A methionine sits on a helix of the target among several glutamates, a greasy side chain in acidic surroundings, with a β-strand close by. The target is a putative Se/S carrier protein-like domain-containing protein from Eubacteriales, possibly a single domain of it, and the binder was a 124-residue nanobody.

Target sequence: MRERAERCVVTFRTTAGAMAMEGACREEGLPGRLIPAPRAVTAGCGMCWAAPPEAREALEELVMKKHLDADGIYAIMI

Starting nanobody: EVQLVESGGGLVQPGGSLTLSCAASGFTLSRSLMAWYRQAPGKKRELVAGIMSSGKPFYMDSVKGRFTISRDNAKNSVYLQMNSLRAEDTAVYYCATRASSGGVLTGRRSIILWGQGTLVTVSS

This is the structural model for those sequences.
């Protein structure tokens, strides 16, 4: 039985935005990985960045500081 | 109606201090990421500092250690304490938010709302 867990999910309009997020997170050492967009969210591209919930504020800060093309940031069970 | 109104700008000498205020109406600041930006004449608007919904602040390197951002939820206001001011801090300062449009954090889409700005001049 797979336990669902709360995740911080960042959506993007474009694949380029998703790739830029991945690159910035790697550079800054932030947790997470690209995943296919979960059913709970609608994303412009089919990929989202998923991270532990405690990373949410660090991801928000990164998006602001690096001007990343994020469409939304959600807390969802997946 | 949703508004952000900045105040507290003025003329100060280098090394001086100012406190800027940003009052929100039409929405609640405690659930929003709030930020201060500034724009010097002929330059692009740049991020200065922000405060997360949790109350955690962050600062750009150019102001870290000199500026302090804070929030007063009871007054629905955000403040920027500016110390050790320099001539290069001269700019119009704007507060901004990504107001929630629905959902959990930023919902379906972030909305950036800007205030009208308050001028800070640092000059001898």
């Amino acid at each position: 039985m797979r336990e669902r867990a709360e995740r911080c999910v960042v959506t993007f309009r474009t694949t380029a935005g998703a790739m830029a997020m991945e690159g910035a997170c790697r550079e800054e050492g932030l947790p997470g990985r690209l995943i296919p967009a979960p059913r709970a969210v609608t994303a412009g591209c089919g990929m989202c960045w998923a991270a532990p919930p405690e990373a949410r504020e660090a991801l928000e800060e990164l998006v602001m500081k690096k001007h990343l093309d994020a469409d939304g940031i959600y807390a969802i069970m997946i | 109606e949703v508004q952000l109104v900045e105040s507290g700008g003025g003329l100060v000498q280098p090394g001086g201090s100012l406190t800027l205020s940003c009052a929100a109406s039409g929405f609640t600041l405690s659930r929003s990421l709030m930020a201060w930006y500034r724009q010097a004449p002929g330059k692009k608007r740049e991020l200065v500092a922000g405060i997360m919904s949790s109350g955690k602040p962050f600062y750009m390197d150019s102001v870290k250690g000199r500026f302090t951002i804070s929030r007063d939820n009871a007054k629905n206001s955000v403040y920027l304490q500016m110390n050790s001011l320099r001539a290069e801090d001269t700019a119009v300062y704007y507060c901004a938010t990504r107001a929630s449009s629905g959902g959990v954090l930023t919902g379906r889409r972030s909305i950036i709302l800007w205030g009208q700005g308050t001028l800070v001049t640092v000059s001898s």

All structures and binding outcomes here were estimated by computation, and none was measured. Numbering runs sequentially along each chain, and residues belong to the binder unless marked as the target's.

At the start, Leu33 and Leu47 lay against that methionine, target Met64, while Leu47, Phe58 and Met60 touched target Lys65. In CDR2, Ser54 hydrogen-bonded to target Glu57, and CDR3 reached the strand at target Ile73 and Tyr74. Each round was judged against the parent sequence, the best design up to that point.

In round 1, with Ser32→Tyr + Met52→Tyr installed, the nanobody was predicted to be a far superior binder. Met52 had rested on target Glu57 and Glu60, whereas Tyr52 covered target Glu57, Ala58 and Glu61 and hydrogen-bonded to the last. A ring tipped with a hydroxyl plausibly suits this acidic surface. Tyr32 in CDR1 only grazed target Glu57, but the binder shifted, and backbone hydrogen bonding to that glutamate passed from Ser54 to Leu33 and Ser53. Both substitutions were carried forward, their contributions unseparated.

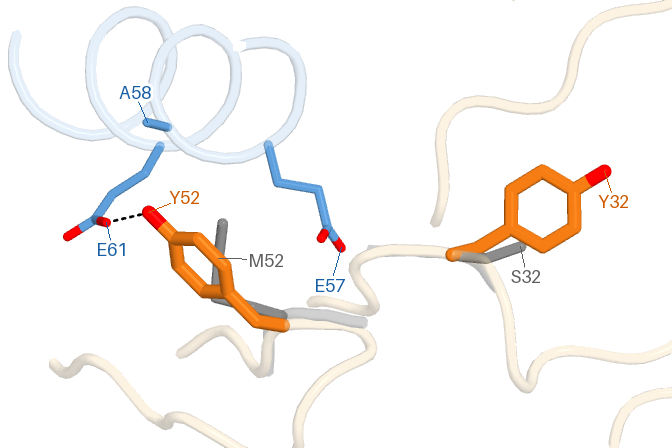
Ser32→Tyr + Met52→Tyr near target Glu57, Ala58 and Glu61, with old side chains gray, new ones orange and target residues blue. Here and below, any dashes link polar atoms that lie close in one sampled model; the text counts only contacts that most of the models share.

In round 2, the Leu33→Arg + Ser110→Gly variant was predicted to bind far less tightly than the parent sequence. Leu33 in CDR1 had touched target Glu57 and Met64, and Ser110 in CDR3 had hydrogen-bonded to the backbone of target Ile73. The variant could not be placed reliably, so harm from the added charge or missing hydroxyl is only an inference.

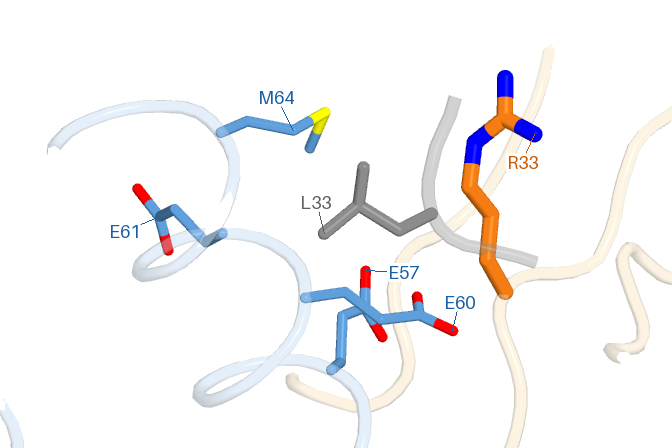
Leu33→Arg beside target Glu57, Glu60, Glu61 and Met64.

In round 3, the expected effect of Tyr52→Arg + Ser110→Val on affinity was detrimental. Arg52 formed a salt bridge with target Glu61 but no longer packed against it. Val110 touched target Ile73 without serine's hydrogen bonds, and Leu33 lost its backbone bond to target Glu57. The new charge pair apparently could not repay these losses.

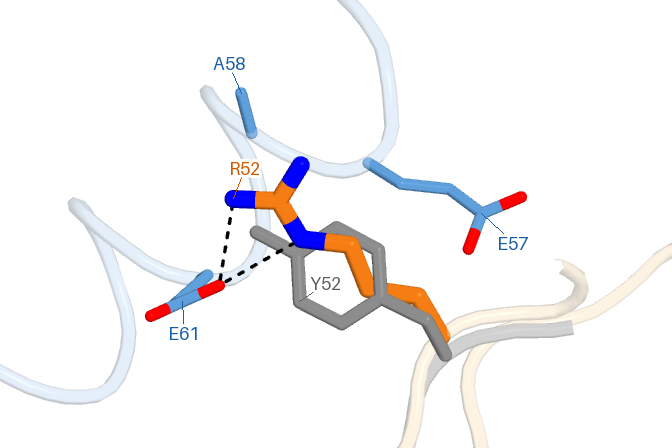
Tyr52→Arg with target Glu57, Ala58 and Glu61.

Relative to the parent sequence, Arg31→Tyr + Ser53→Gly in round 4 seemed to strongly disfavor the modelled complex. Arg31 had merely brushed target Glu57, while Ser53 had held it through both backbone and side chain. No dependable pose emerged, but removing the serine hydroxyl is a plausible cause.

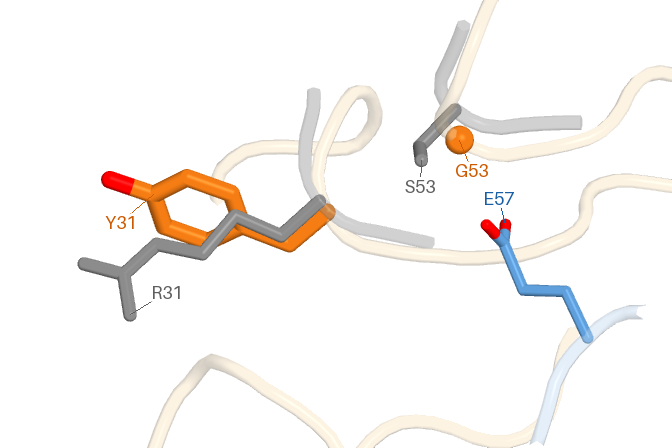
Arg31→Tyr + Ser53→Gly around target Glu57.

With Tyr52→Gln + Ser53→Thr in round 5, the nanobody was predicted to be a far inferior binder. Gln52 still hydrogen-bonded to target Glu61 but stopped packing against it and target Ala58. Thr53 kept serine's bonds to target Glu57, while Leu33 lost hold of that residue. Preserving hydrogen bonds at the substituted positions was apparently not enough.

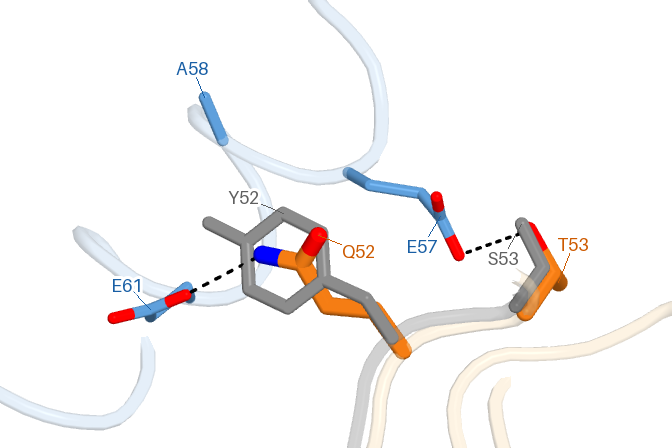
Tyr52→Gln + Ser53→Thr beside target Glu57, Ala58 and Glu61.

The Phe58→Asp + Arg98→Lys variant of round 6 was computed to bind far more weakly than the parent sequence. Phe58 had covered target Glu61, Met64 and Lys65, and Arg98 in CDR3 had lain against target Glu60 and Ile73. The new arrangement was uncertain, but aspartate would replace a broad ring with negative charge near a glutamate.

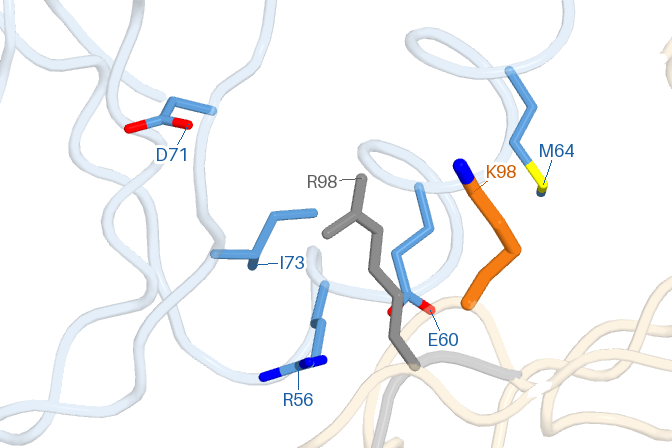
Arg98→Lys among target Arg56, Glu60, Met64, Asp71 and Ile73.

In round 7, the predicted effect of Leu29→Phe + Leu105→Met on affinity was beneficial. Neither new side chain touched the target steadily, although Leu105 had grazed target Met77. Elsewhere, Ser110 traded a hydrogen bond to the backbone of target Ile73 for one to target Arg56. These contacts do not clearly explain the gain. Both substitutions entered the parent sequence.

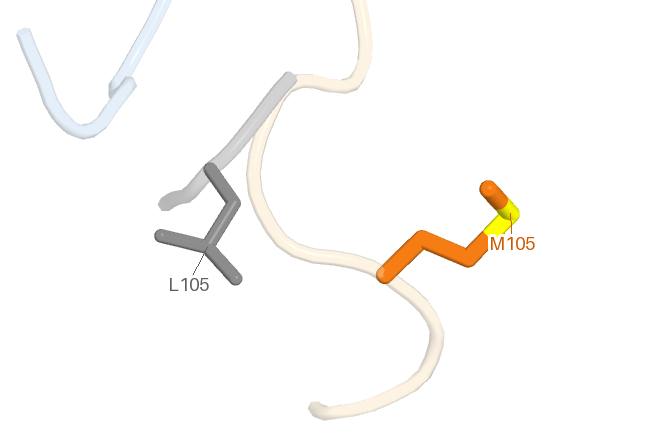
Leu105→Met, with no target residue near enough to draw.

Against this new parent sequence, Leu33→Trp + Arg98→Tyr in round 8 was predicted to strongly disfavor complex formation. Leu33 had touched target Glu57 and Met64, while Arg98 had spanned target Glu60 and Ile73 and made a backbone hydrogen bond to target Arg56. Large rings may have crowded these positions, though no trustworthy pose could confirm it.

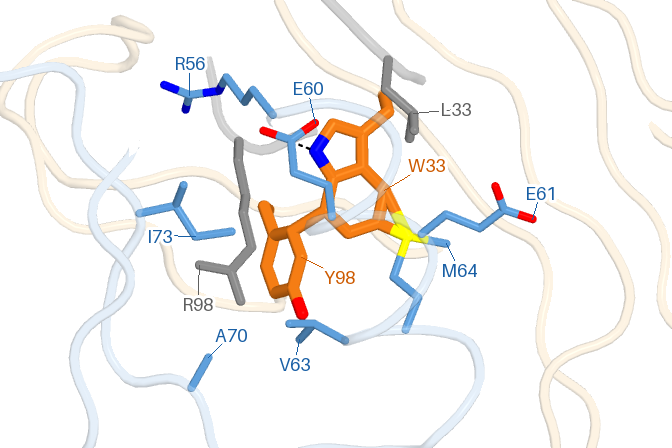
Leu33→Trp + Arg98→Tyr near target Arg56, Glu60, Met64 and Ile73.

With Leu33→His + Arg109→Asn in round 9, the design was expected to be a much poorer binder. Arg109 had formed a salt bridge with target Asp71 and leaned on target Tyr74. The variant's placement was unresolved, but neutral asparagine cannot supply that charge pair, and histidine would bring polarity toward target Met64.

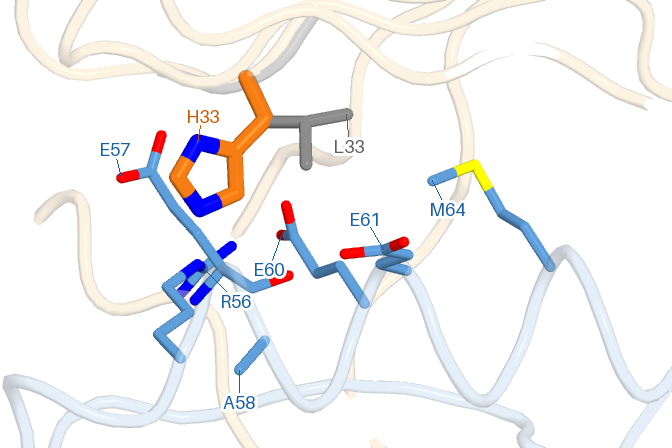
Leu33→His near target Glu57, Glu60, Glu61 and Met64.

In round 10, the Leu33→Lys + Arg98→Lys variant was predicted to bind far less tightly than the parent sequence. Leucine's contact with target Met64 and arginine's with target Glu60 and Ile73 gave way to an uncertain pose. Lysine might look attractive near glutamates, but it lacks both leucine's branched shape and arginine's flat guanidinium group, which may matter more than charge.

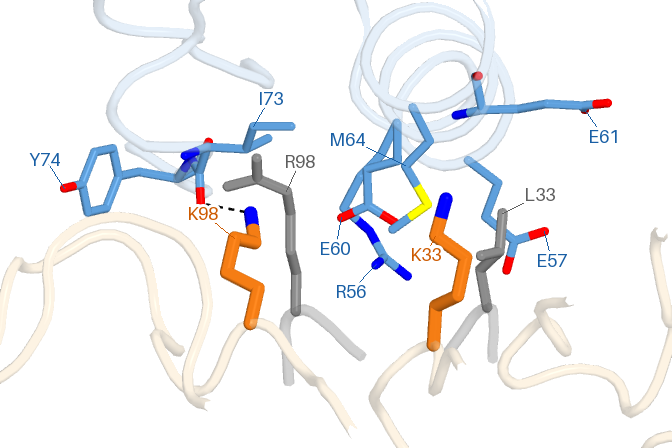
Leu33→Lys + Arg98→Lys with target Glu57, Glu60, Met64 and Ile73.

The computed effect of Tyr52→Thr + Arg98→Pro on affinity in round 11 was strongly detrimental. Short Thr52 reached only target Glu57, and Pro98 kept none of arginine's steady contacts. The binder shifted, separating Gly107 from target Ala75, Arg109 from target Tyr74 and Ser110 from target Arg56. Proline's constrained backbone may have reshaped CDR3.

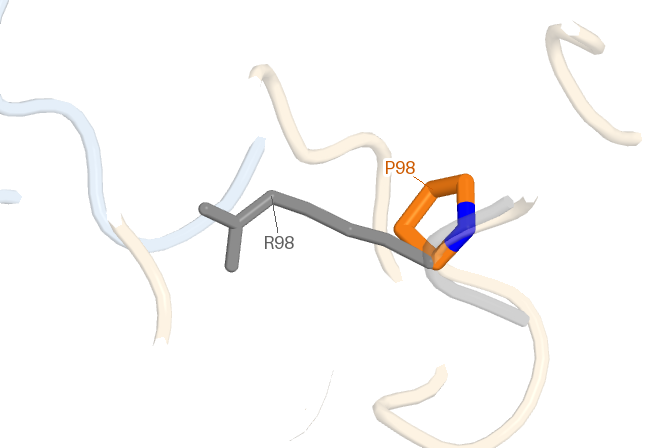
Arg98→Pro, with no target residue close enough to show.

Relative to the parent sequence, Leu33→Ile + Arg108→Tyr in round 12 seemed to disfavor the modelled complex. Ile33 kept the backbone bond to target Glu57 and the contact with target Met64, but its other packing moved from target Glu57 to Glu60. Tyr108, like arginine, only skimmed the target strand. Target Arg56 gained a hydrogen bond from Arg31 and lost those from Arg98 and Ser110, suggesting a less favorable seating of CDR3.

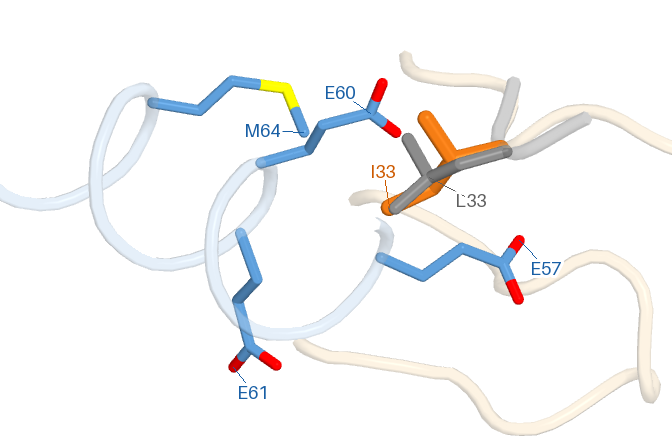
Leu33→Ile beside target Glu57, Glu60, Glu61 and Met64.

With Ser53→Asp + Thr106→Ile installed in round 13, the nanobody was predicted to be a far inferior binder. Ser53 had hydrogen-bonded to target Glu57, and Thr106 had rested on target Ile76. The new contacts could not be established, but aspartate would probably repel the glutamate that serine had held.

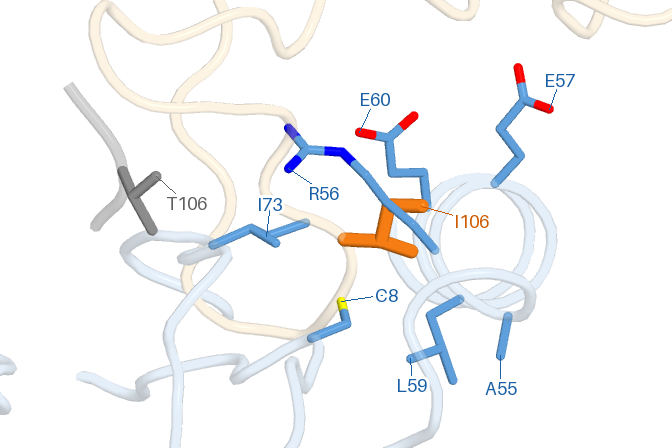
Thr106→Ile with target Arg56, Glu57, Glu60 and Ile73.

The Tyr52→His + Ser110→Tyr variant of round 14 was expected to bind much less tightly than the parent sequence. His52 kept the hydrogen bond to target Glu61 but missed target Ala58. Tyr110 touched target Ile73 without serine's bonds to it or to target Arg56. As the binder shifted, Leu33 and Ser53 lost their backbone bonds to target Glu57, and a new bond from Ser54 apparently could not compensate.

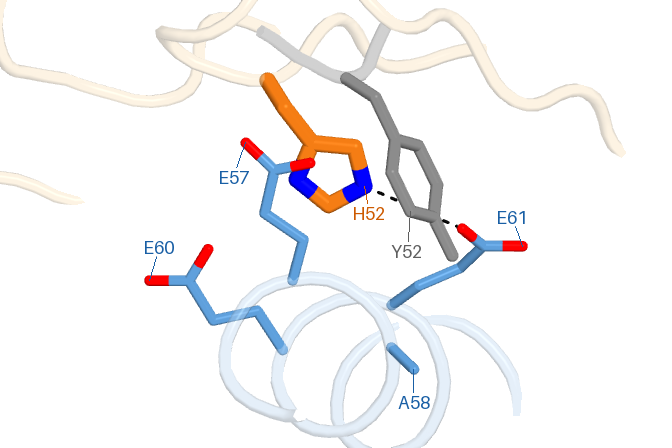
Tyr52→His near target Glu57, Ala58, Glu60 and Glu61.

In round 15, the predicted effect of Leu33→Arg + Tyr59→Glu on affinity was severely detrimental. Tyr59 had only brushed target Lys65, whereas Leu33 had sat against target Glu57 and Met64. That makes leucine's replacement the likelier cause, although the variant gave no reliable structure to inspect.

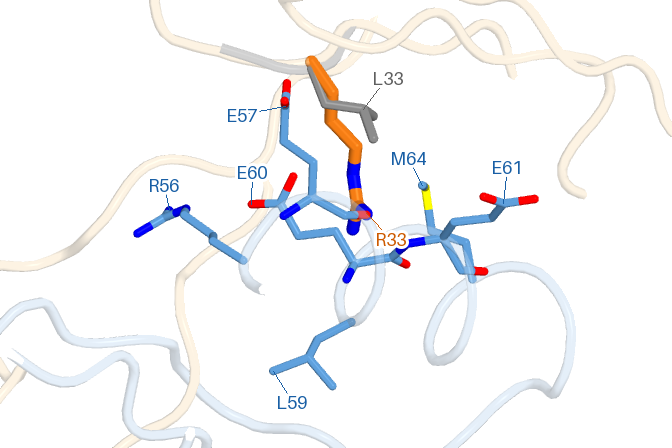
Leu33→Arg among target Arg56, Glu57, Glu60, Glu61 and Met64.

Compared with the parent sequence, Ser53→Lys + Arg109→Met in round 16 was computed to strongly disfavor complex formation. Methionine could not reproduce arginine's salt bridge with target Asp71, and lysine was perhaps too long for serine's close approach to target Glu57. The binding geometry remained undetermined.

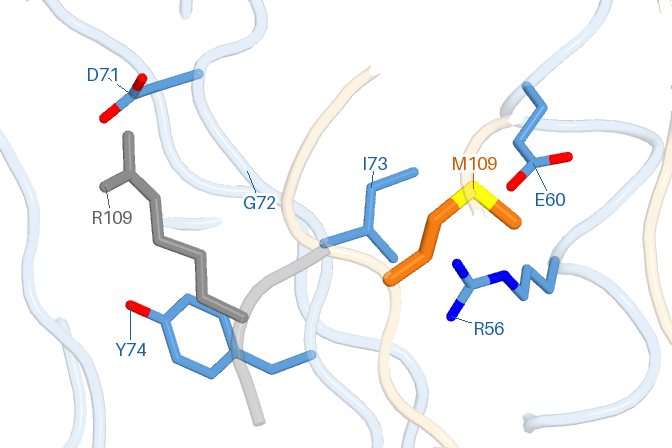
Arg109→Met near target Asp71, Gly72, Ile73 and Tyr74.

With Leu33→Arg + Arg108→Met in round 17, the design was predicted to be a much weaker binder. Arg108 had scarcely met target Ile73 and Tyr74, so losing leucine's fit against target Met64 seems the better explanation. Arg33 had now accompanied three different substitutions without yielding a credible pose.

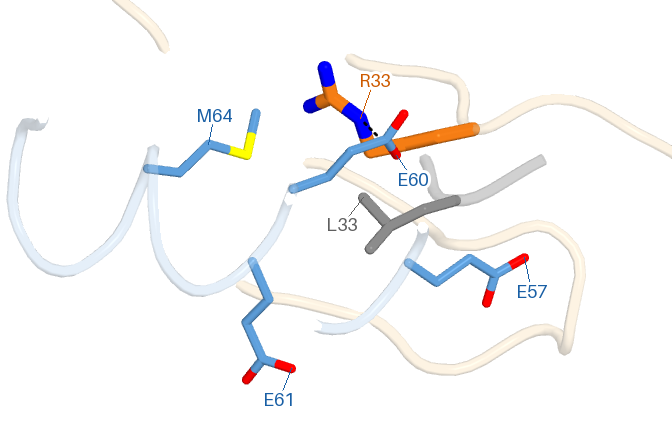
Leu33→Arg with target Glu57, Glu60, Glu61 and Met64.

In round 18, the Leu33→Trp + Arg98→Lys variant was modelled as binding far less tightly than the parent sequence. The original pair had covered target Glu57, Glu60, Met64 and Ile73, and their replacements could not be positioned with confidence. Keeping a positive charge at position 98 did not rescue a design carrying bulky Trp33.

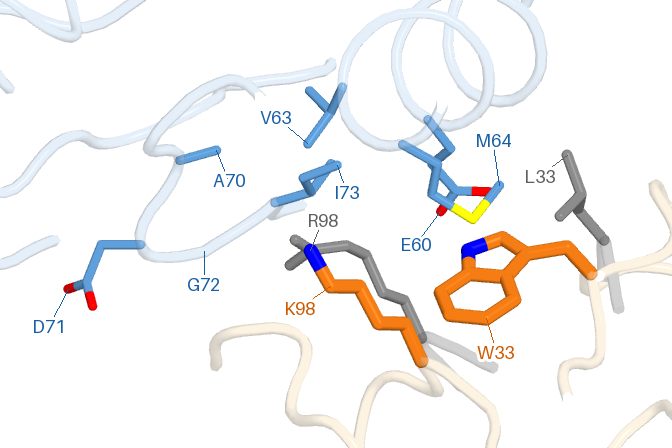
Leu33→Trp + Arg98→Lys near target Glu60, Val63, Met64 and Ile73.

In round 19, the expected effect of Ser53→Lys + Phe58→Met on affinity was strongly detrimental. It removed the hydroxyl that had bonded to target Glu57 and the ring that had covered target Glu61, Met64 and Lys65. Flexible methionine may imitate that ring poorly, but the pose was uncertain and either substitution could have been responsible.

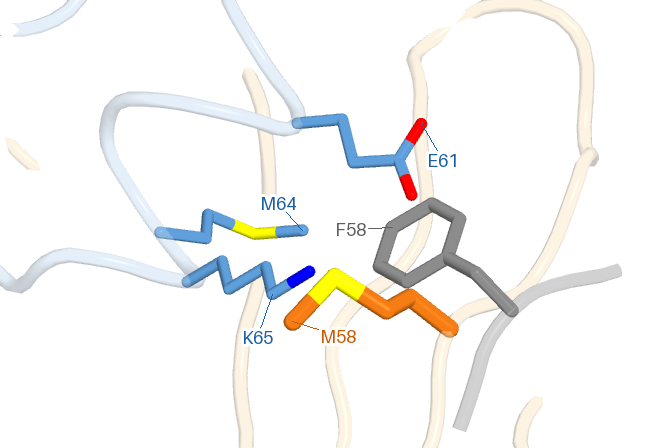
Phe58→Met beside target Glu61, Met64 and Lys65.

The best design overall was the parent sequence from round 7, carrying Leu29→Phe + Ser32→Tyr + Met52→Tyr + Leu105→Met. It was predicted to bind far better than the start, and its interface was modelled with confidence.

Final nanobody: EVQLVESGGGLVQPGGSLTLSCAASGFTFSRYLMAWYRQAPGKKRELVAGIYSSGKPFYMDSVKGRFTISRDNAKNSVYLQMNSLRAEDTAVYYCATRASSGGVMTGRRSIILWGQGTLVTVSS

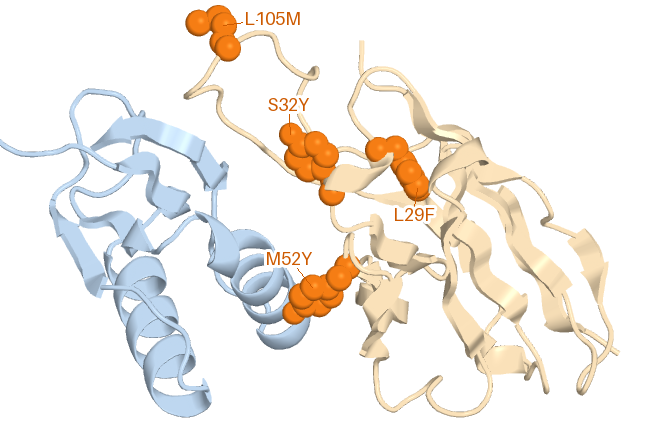
The final complex, with the target pale blue, the binder pale orange and side chains that differ from the start as orange spheres.

Along the target's helix, the predictions favor close packing combined with neutral hydrogen-bond donors. Target Met64 is best served by a hydrophobic surround of Leu33, Tyr37, Leu47 and Phe58, with the last two joining Met60 against target Lys65. Position 52 favors tyrosine, which spans target Glu57, Ala58 and Glu61, and position 53 favors a small serine bonded to target Glu57.

In CDR3, they favor Arg98 lying between target Glu60 and Ile73, Arg109 pairing with target Asp71, and Thr106 resting on target Ile76. Gly107 and Ser110 supply backbone hydrogen bonds to the strand at target Ala75 and Ile73, with the serine also reaching target Arg56.

Because substitutions came in pairs, each preference remains an inference. The predictions nonetheless argue against charge or bulk at position 33, against replacing Tyr52, Ser53 or Phe58, and against giving up Arg98, Arg109 or Ser110. Acidic as this site is, they favor side chains that fit its shape over added positive charge.